# Fitting a nanobody to the helical face of an iron transport ATP-binding protein

The surface this nanobody covers is mostly helical, with hydrophobic side chains lying among charged ones and a short loop running out of one helix. It belongs to the ATP-binding protein of an iron complex transport system from Pseudomonadota.

Target sequence: MSITGIELSTENLALAPDGHRLVDCLNWQVKRGEFWCILGQNGVGKSSLLYALGGLLPLESGRVLLDGVPLAEWPAQELALKHGLMPQQQVDHCSCKVLATVLSGRFPDPDVIGSGNSVNHAVAHAALASVGLTHKADMDVSTLSAGERQRVALATLLVQDPALMLLDEPVAHQDASQQLAMMRFIRELASKHTVISACHDIDLAARFATHVLVLAEGRHWLGTADDVLTVDILQQAFDCRFELKVSGSARSFIPY

Starting nanobody (VHH, 121 residues): AVQLQASGGGFVQPGGSLRLSCAASGFGGIGLIMGWFRQAPGKEREFVSSIGGYFGDTNYADSVKGRFTISRDNSKNTVYLQMNSLRAEDTATYYCAKTFLGPNATLETYWGQGTQVTVSS

Computed backbone of the complex, before any changes:
């Protein structure tokens, strides 16, 4: 039976990538169907934590577990199929078509190596359509805007179809209407995947995330978005004052 | 189970207009695209138009560009096809479809029952 998503946990996780401790003693449980946003000031360790959860950054201490199995105990090929990362910035080292980039999401799966090209192309085109890039499959990725490159990365991740999706600032380069479209899509992805996103926008997290992890220097808060996103916690984490405005069911945290 | 309910077909004279609607319900995975296909008697089913995800990106067959407009409502589970300047060659059964990303990143497409559009003087 195919299991949708994966449980992720940390046990006494600490990160100090350059000798500066960014995360300390993190004990965290992420369940299937949850959409977590990591919030905090720039430089507090949001991206470092995402990369550590993906096994791409060494831990200072503690453990990361997927379905109760420490990352270090996963065979490398199986781990590569279990998670995928959408980095904040897309770096292109060669002239590649958008379609070819999206198709690369299939390459880690050994069952796909022998598959017919028409099936993989259909999946890649459908993924591009879902992220608003229907007409750009034949373009060179280098000609795309930063926001379009982000959406190519998301389409690539969709084609990979990992149990765990790690998204680094997925709305950072999108305009306001595209930010809403992206967050709605990511919320739908959590129905099938375990989704953890680093995010700067507190109001988008309050609106779309089920849970949040708020990072500050030397401390963190985690839980449901409703419980954790309070004026008191945000003032401590962002070192500024906030005013809460409520309009209907929507909450806005306005710094002042 | 995924269910697609298409409606809005009928008889119209050349140059006229119709608006088709398709409501989708049920879960089939991650919804990627909704769209319209048509099949005239004795011909293969052909693509007409599609609209992607929450970004609203649209695609049209060359034969309908400028005459047909696809859109979706606030729920994102219903799509419409506004058909203007209809021609005899647009006569067909129109099927709505929704394509999901299923297990192992495979595409699964679900089809509605279809609605008849007849363009004749």
């Amino acid at each position: 039976m195919s299991i949708t998503g994966i449980e992720l946990s940390t046990e006494n996780l600490a990160l100090a990538p350059d000798g500066h401790r960014l995360v300390d003693c993190l004990n965290w449980q992420v369940k299937r169907g949850e959409f977590w946003c990591i919030l905090g000031q720039n430089g507090v360790g949001k991206s470092s934590l995402l990369y550590a959860l993906g096994g791409l950054l060494p831990l200072e201490s503690g453990r990361v577990l997927l379905d109760g199995v420490p990352l270090a105990e996963w065979p490398a090929q199986e781990l590569a199929l279990k998670h995928g990362l959408m980095p904040q910035q897309q770096v292109d080292h060669c002239s590649c078509k958008v379609l070819a980039t999206v198709l690369s999401g299939r390459f880690p799966d050994p069952d796909v190596i022998g598959s017919g090209n028409s099936v993989n192309h259909a999946v890649a085109h459908a993924a591009l359509a879902s992220v608003g890039l229907t007409h750009k499959a034949d373009m060179d990725v280098s000609t795309l805007s930063a926001g379009e490159r982000q959406r190519v990365a998301l389409a690539t991740l969709l084609v990979q179809d990992p149990a765990l999706m790690l998204l680094d600032e997925p709305v950072a380069h999108q305009d306001a209407s595209q930010q809403l479209a992206m967050m709605r899509f990511i919320r739908e992805l959590a129905s099938k995947h375990t989704v953890i996103s680093a995010c700067h926008d507190i109001d988008l997290a309050a609106r779309f995330a089920t849970h949040v992890l708020v990072l500050a220097e030397g401390r963190h808060w985690l839980g449901t978005a409703d419980d954790v996103l309070t004026v008191d916690i945000l003032q401590q984490a962002f070192d500024c004052r906030f005013e809460l405005k409520v309009s209907g069911s929507a909450r806005s945290f306005i710094p002042y | 189970a995924v269910q697609l309910q298409a409606s809005g077909g009928g008889f119209v004279q050349p140059g006229g207009s119709l608006r088709l609607s398709c409501a989708a319900s049920g879960f089939g995975g991650i919804g990627l695209i909704m769209g319209w296909f048509r099949q005239a008697p004795g011909k293969e089913r052909e693509f007409v138009s599609s609209i992607g995800g929450y970004f609203g990106d649209t695609n049209y067959a060359d034969s309908v560009k400028g005459r047909f407009t696809i859109s979706r409502d606030n729920s994102k589970n219903t799509v419409y096809l506004q058909m203007n300047s209809l021609r005899a060659e647009d006569t067909a059964t129109y099927y709505c479809a929704k394509t999901f990303l299923g297990p192992n990143a495979t595409l699964e497409t679900y089809w509605g029952q279809g609605t008849q559009v007849t363009v004749s003087s």

Numbering is sequential along each chain and follows no antibody scheme. The structures and outcomes all come from prediction, so treat them as plausible estimates, not measurements.

At the outset, CDR1 spans the target helices around A126 and E188. CDR2 reaches from the target's G132–H135 loop across to Q178–E188, and CDR3 lies over target V123, L158 and D161. Each variant is made from, and compared with, the best design so far, which we call the incumbent.

## T106R

The T106R substitution is predicted to reduce affinity for the target sharply. Binder T106, in CDR3, has no consistent target contact, yet with arginine there the complex cannot be modelled reliably. The contacts do not explain the loss, and threonine stays.

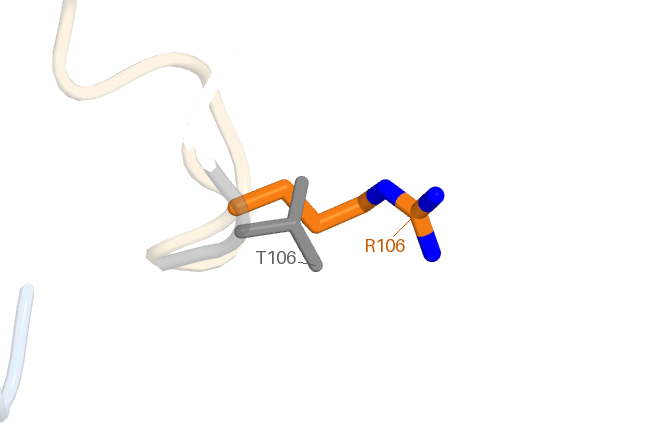
T106R, with the old side chain in gray and the new one in orange; target residues, blue in the close-ups, are too distant to appear here. Only one of the repeated predictions is pictured each time, with dashes for its possible hydrogen bonds; only those that persist from model to model count as bonds in the text.

## L32N and A105S

Carrying L32N and A105S, the binder forms a predicted interaction far weaker than the incumbent's. In CDR1, L32 rests against target A126 and S130, while in CDR3 the backbone of A105 hydrogen-bonds to target R106 and D161. The variant has no dependable placement. Making a contacting leucine polar may be costly, but we cannot separate the two changes, and both are dropped.

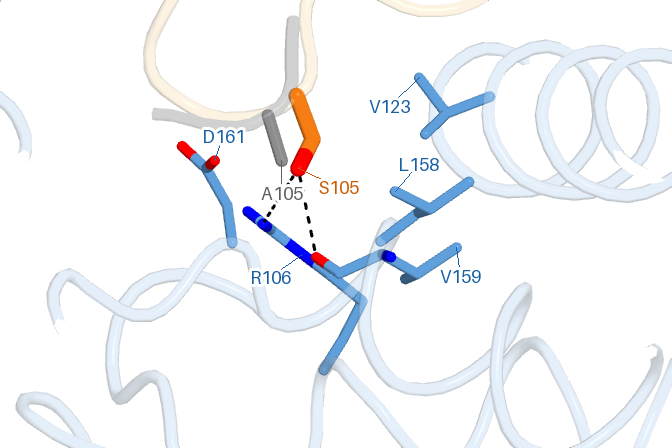
A105S beside target R106, V123, L158, V159 and D161.

## N104G

One would expect the N104G variant to bind the target more weakly than the incumbent. Binder N104 only grazes target R106 and D161. Glycine makes backbone hydrogen bonds to both, but the bonds from binder G102 to target K192 and from binder A105 to target R106 disappear. A more flexible CDR3 may be settling differently at its neighbors' expense. The change is set aside.

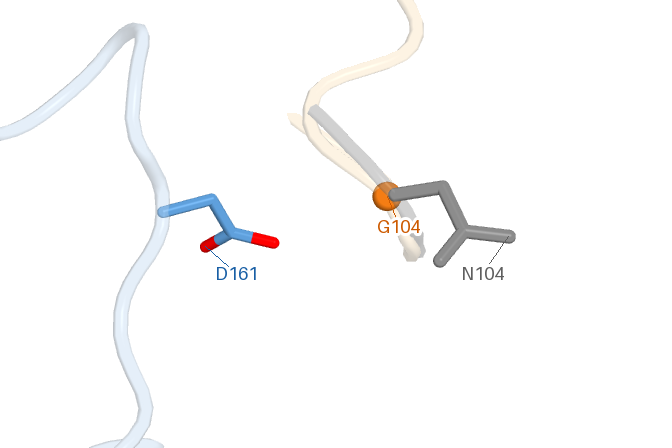
N104G next to target D161.

## F55E

When introduced into this binder, F55E severely impairs predicted binding. In CDR2, F55 nestles among target V131, G132, R151, Q178, A181 and M182, and with glutamate no convincing complex emerges. Even with an arginine nearby, this largely nonpolar site probably cannot repay the cost of burying a carboxylate and losing the ring. Phenylalanine stays.

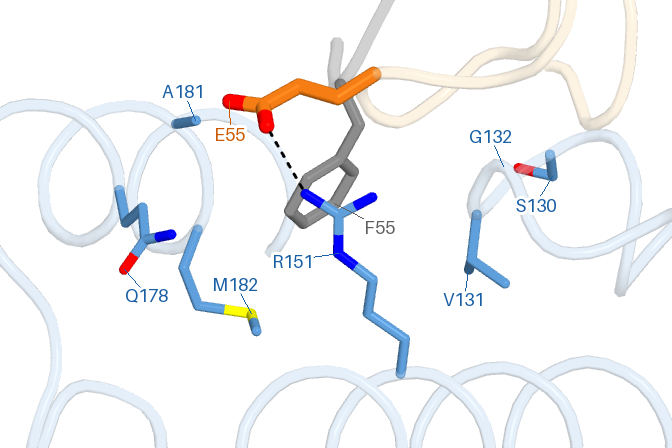
F55E among target V131, G132, R151, Q178, A181 and M182.

## D57N

The D57N substitution greatly reduces computed affinity. Binder D57 hydrogen-bonds to the backbone of target L133 and T134 and to the T134 side chain. Asparagine has nearly the same shape, yet leaves the binding mode uncertain. The likely reason is that this loop suits a charged acceptor, and the amide removes the charge while swapping an oxygen for a donor. Aspartate is retained.

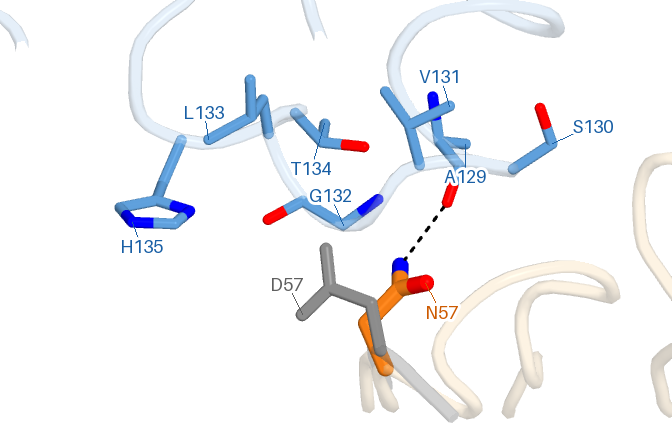
D57N against the target stretch from A129 to H135.

## G52M and N104H

With G52M and N104H, the modelled interaction is much weaker than the incumbent's. Binder G52 just brushes target A129, and binder N104 is similarly peripheral to target R106 and D161. The variant cannot be placed with confidence. Added bulk could crowd either loop, but neither change can be singled out, and neither is kept.

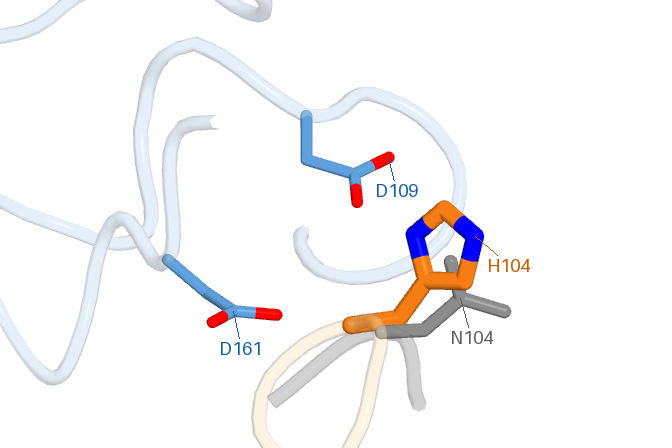
N104H with target D109 and D161.

## G29M and G52L

We would expect the variant with G29M and G52L to bind far more weakly than the incumbent. The binder's glycines make only glancing contact, G29 with target E188 and G52 with target A129, and replacing them leaves no trustworthy complex. Both pairs that enlarge position 52 fare badly, which hints at limited room there without proving it. Both glycines stay.

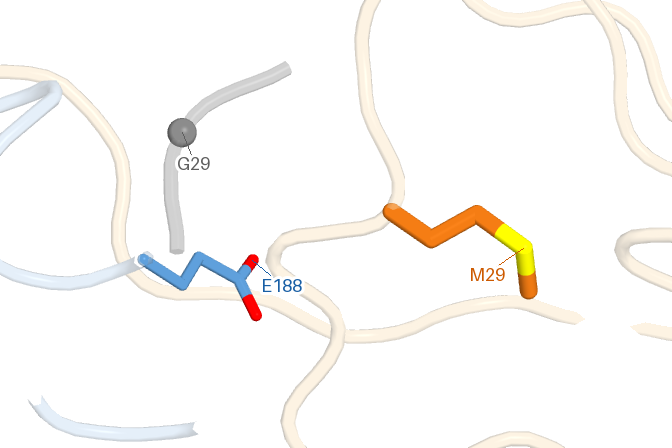
G29M near target E188, with the variant laid onto the incumbent's pose.

## A105R

Introducing A105R impairs predicted binding. Like alanine, the arginine touches target D161 and bonds through its backbone to target R106. It adds a salt bridge to target D109, packing against V112, and hydrogen bonds to the Q160 and D161 backbone. Elsewhere, binder L101 trades target L158 for V123 and D161, and binder T58 and N59 lose their hold on target H135. Those losses may outweigh the local gains, and the incumbent stands.

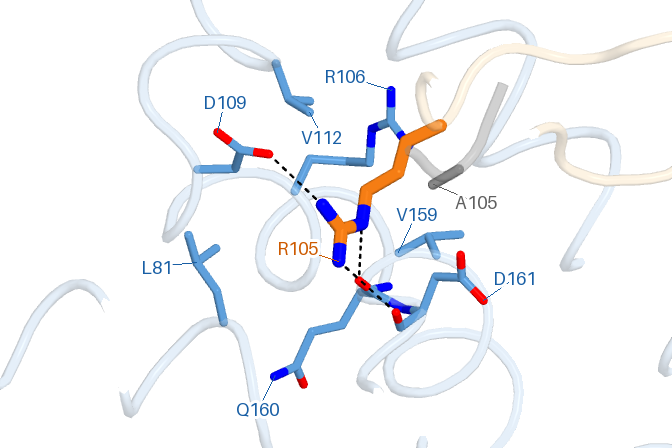
A105R among target R106, D109, V112, Q160 and D161.

## A105E

The A105E substitution is predicted to lower affinity steeply. Alanine sits against target D161, so glutamate would bring negative charge close to that residue and to target D109. Repulsion is a reasonable guess, though there is no reliable structure to check it against. Alanine outperforms both charged replacements and stays.

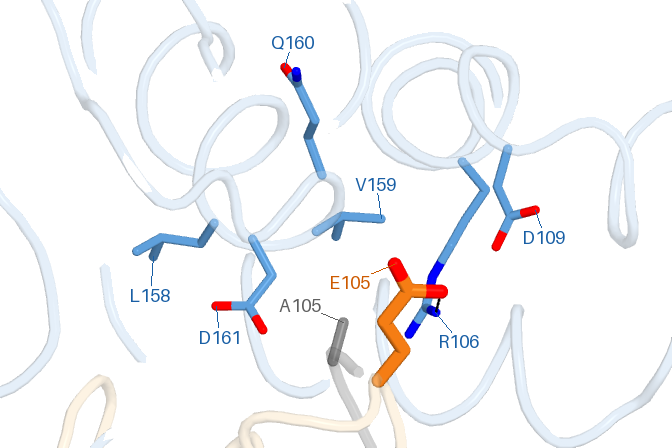
A105E with target R106, D109 and L158 through D161.

## G31Q and N59G

Carrying G31Q and N59G, the binder is modelled to interact far more weakly than the incumbent. The backbone of binder G31 hydrogen-bonds to target E188, and binder N59 leans on target H135. The variant finds no well-defined position. Glutamine might strain CDR1 and glycine removes a contacting side chain, so either could be responsible. The pair is discarded.

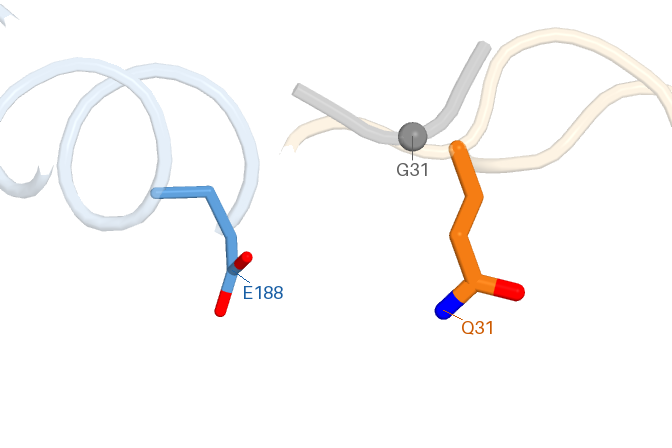
G31Q beside target E188.

## I30L

One would expect the I30L variant to bind much more weakly than the incumbent. Binder I30 fits against target F185, E188, L189 and K192, whereas the leucine version gives no credible complex. Hydrophobicity hardly changes, so the position of the side-chain branch presumably matters, either for the fit or for the shape of CDR1. The starting design remains the incumbent.

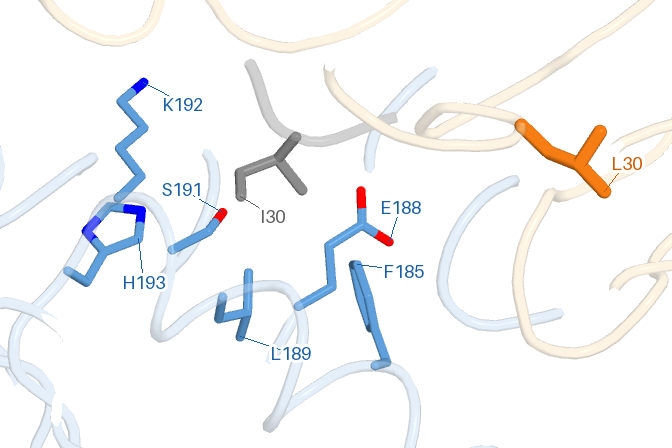
I30L laid onto the incumbent's pose, near target F185, E188, L189 and K192.

## G102M and N104G

Introduced together, G102M and N104G improve predicted binding. Binder position 102 gives up its backbone hydrogen bond to target K192, and the methionine only skims target D161. Binder G104 turns a marginal contact with D161 into a backbone hydrogen bond, and binder P103 now meets target T4.

Since N104G alone is unfavorable, methionine appears to tip the balance, perhaps by reshaping CDR3, as its own contacts explain little. Whether it would help without the glycine is untested. This variant becomes the incumbent.

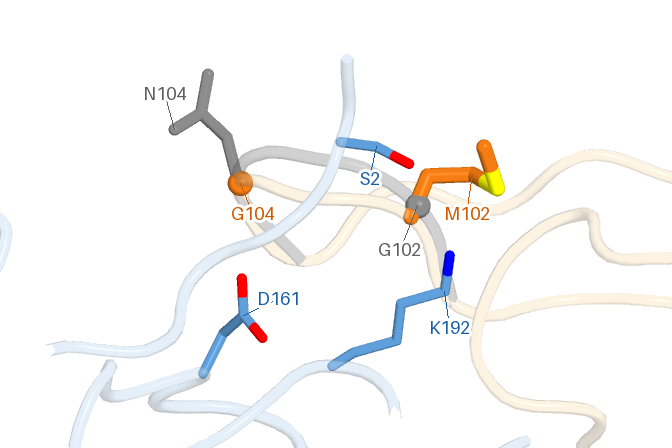
G102M and N104G with target S2, D161 and K192.

## Y54L

The Y54L substitution causes a large drop in predicted affinity. Binder Y54 lies along target A181, R184, F185 and E188, hydrogen-bonding to the glutamate. Leucine instead contacts target V131, M182 and F185 and forms a main-chain bond with S130. Meanwhile, hydrogen bonds from binder D57 to target T134 and from binder T58 to target H135 are lost, suggesting that CDR2 shifts to accommodate it. Tyrosine stays.

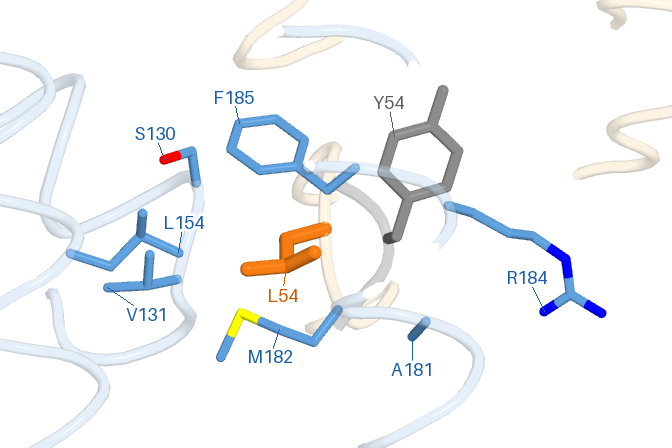
Y54L among target S130, V131, A181, M182, R184 and F185.

## G31V and Y54T

With G31V and Y54T, the computed interaction is far weaker than the incumbent's. Valine loses the glycine's backbone bond to target E188. Threonine, like leucine before it, gives up E188 and turns toward target S130 and V131. Binder D57 gains a salt bridge to target R151 but loses its bond to the T134 backbone, while binder I30 and F55 part from target E188 and A181, respectively. This echoes Y54L, although valine may share the blame. Neither change is kept.

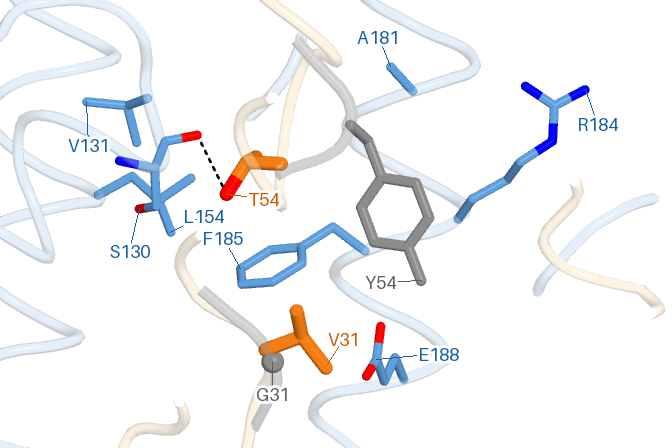
G31V and Y54T with target S130, V131, F185 and E188.

## L101M

The L101M variant is expected to bind more tightly than the incumbent. In CDR3, leucine contacts target L158, and methionine keeps that contact while also reaching target V123. Its longer, unbranched chain plausibly spans this hydrophobic patch better. The change is carried forward with G102M and N104G.

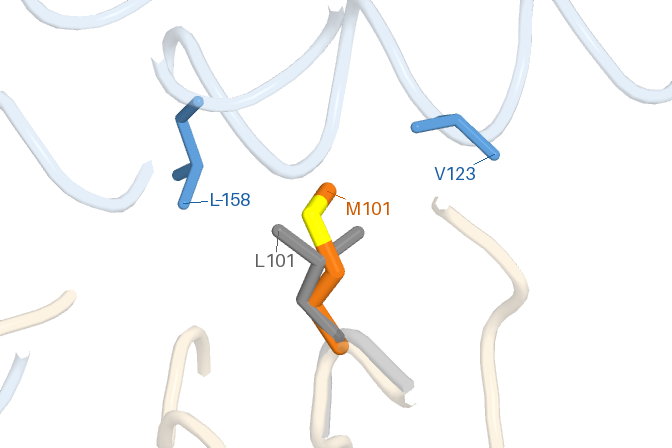
L101M against target V123 and L158.

## G53I

Placed in this binder, G53I improves modelled binding. The glycine lightly touches target A129 and S130, while isoleucine has no persistent target contact. Binder I30 also loses target F185, binder Y54 loses target A181, and binder G31 no longer bonds to target E188. The contacts do not account for the gain, though a stiffer CDR2 is one possibility. This variant takes over as the incumbent.

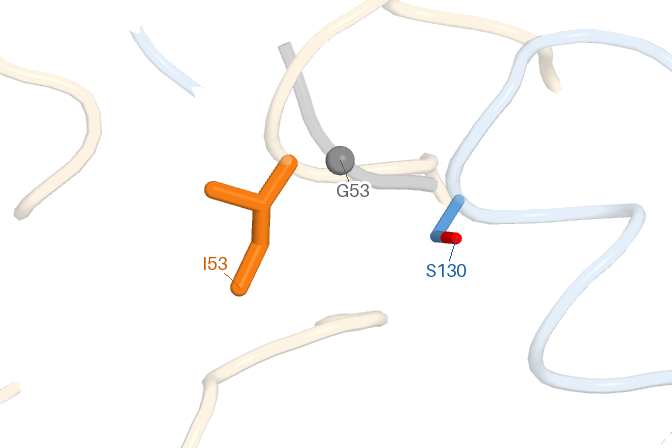
G53I near target S130.

## P103S

The P103S substitution is predicted to be roughly neutral for affinity. In the present incumbent, binder P103 makes only a faint contact with target D161. Serine brushes target S2, T4, D161 and K192 without engaging any firmly, which fits a position at the rim of the interface. With no clear gain, proline stays.

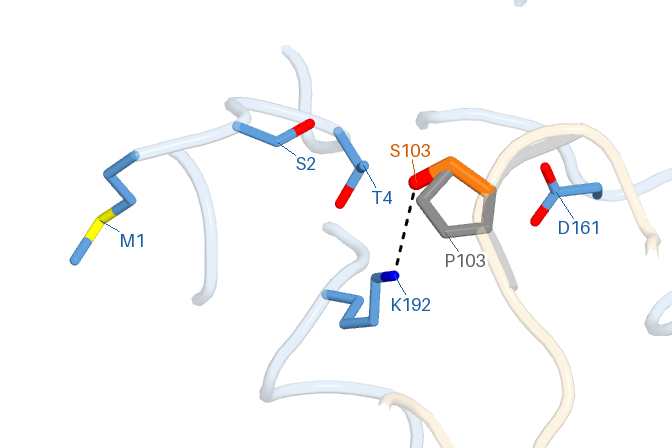
P103S with target M1, S2, T4, D161 and K192.

## The design with G53I, L101M, G102M and N104G

The best design overall carries these four changes. Its interface is confidently modelled, and its predicted binding is far better than that of the starting nanobody.

Final sequence: AVQLQASGGGFVQPGGSLRLSCAASGFGGIGLIMGWFRQAPGKEREFVSSIGIYFGDTNYADSVKGRFTISRDNSKNTVYLQMNSLRAEDTATYYCAKTFMMPGATLETYWGQGTQVTVSS

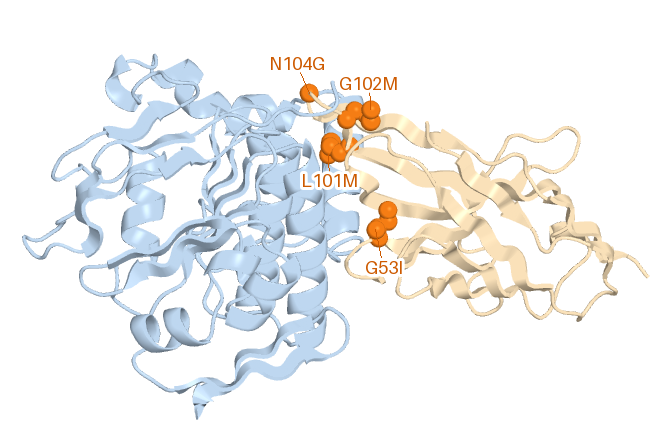
The final complex, with the target in pale blue, the binder in pale orange and the side chains that differ from the start as orange spheres.

## What this target wants from a binder

The predictions favor a CDR2 with two aromatic residues and an aspartate. Binder F55 occupies the site around target V131 and M182, binder Y54 covers target F185 and E188, and binder D57 hydrogen-bonds to the target loop at L133 and T134. Next to them, binder T58 and N59 hold target H135. In CDR1, the preference is for isoleucine at position 30, against target L189 and K192, while binder L32 and I33 cover the helix around target A126.

In CDR3, the predictions favor methionine at 101 over target V123 and L158, alongside binder L107, and a small alanine at 105. Target D161 and R106 are met by the binder's backbone at 104 and 105. Glycine at 104 is favored when paired with methionine at 102, but not alone. That methionine and the isoleucine at binder position 53 make little direct contact, so residues beside the main contacts are worth exploring.

The models argue against charge at binder positions 55 and 105, arginine at 106, and shrinking the tyrosine at 54. Bulk at 31 or 52 is suspect too, though it is only tested alongside other changes. Even conservative swaps such as I30L and D57N can be costly in predicted affinity, and new salt bridges bring no net benefit in the variants that also loosen CDR2's hold on the target loop.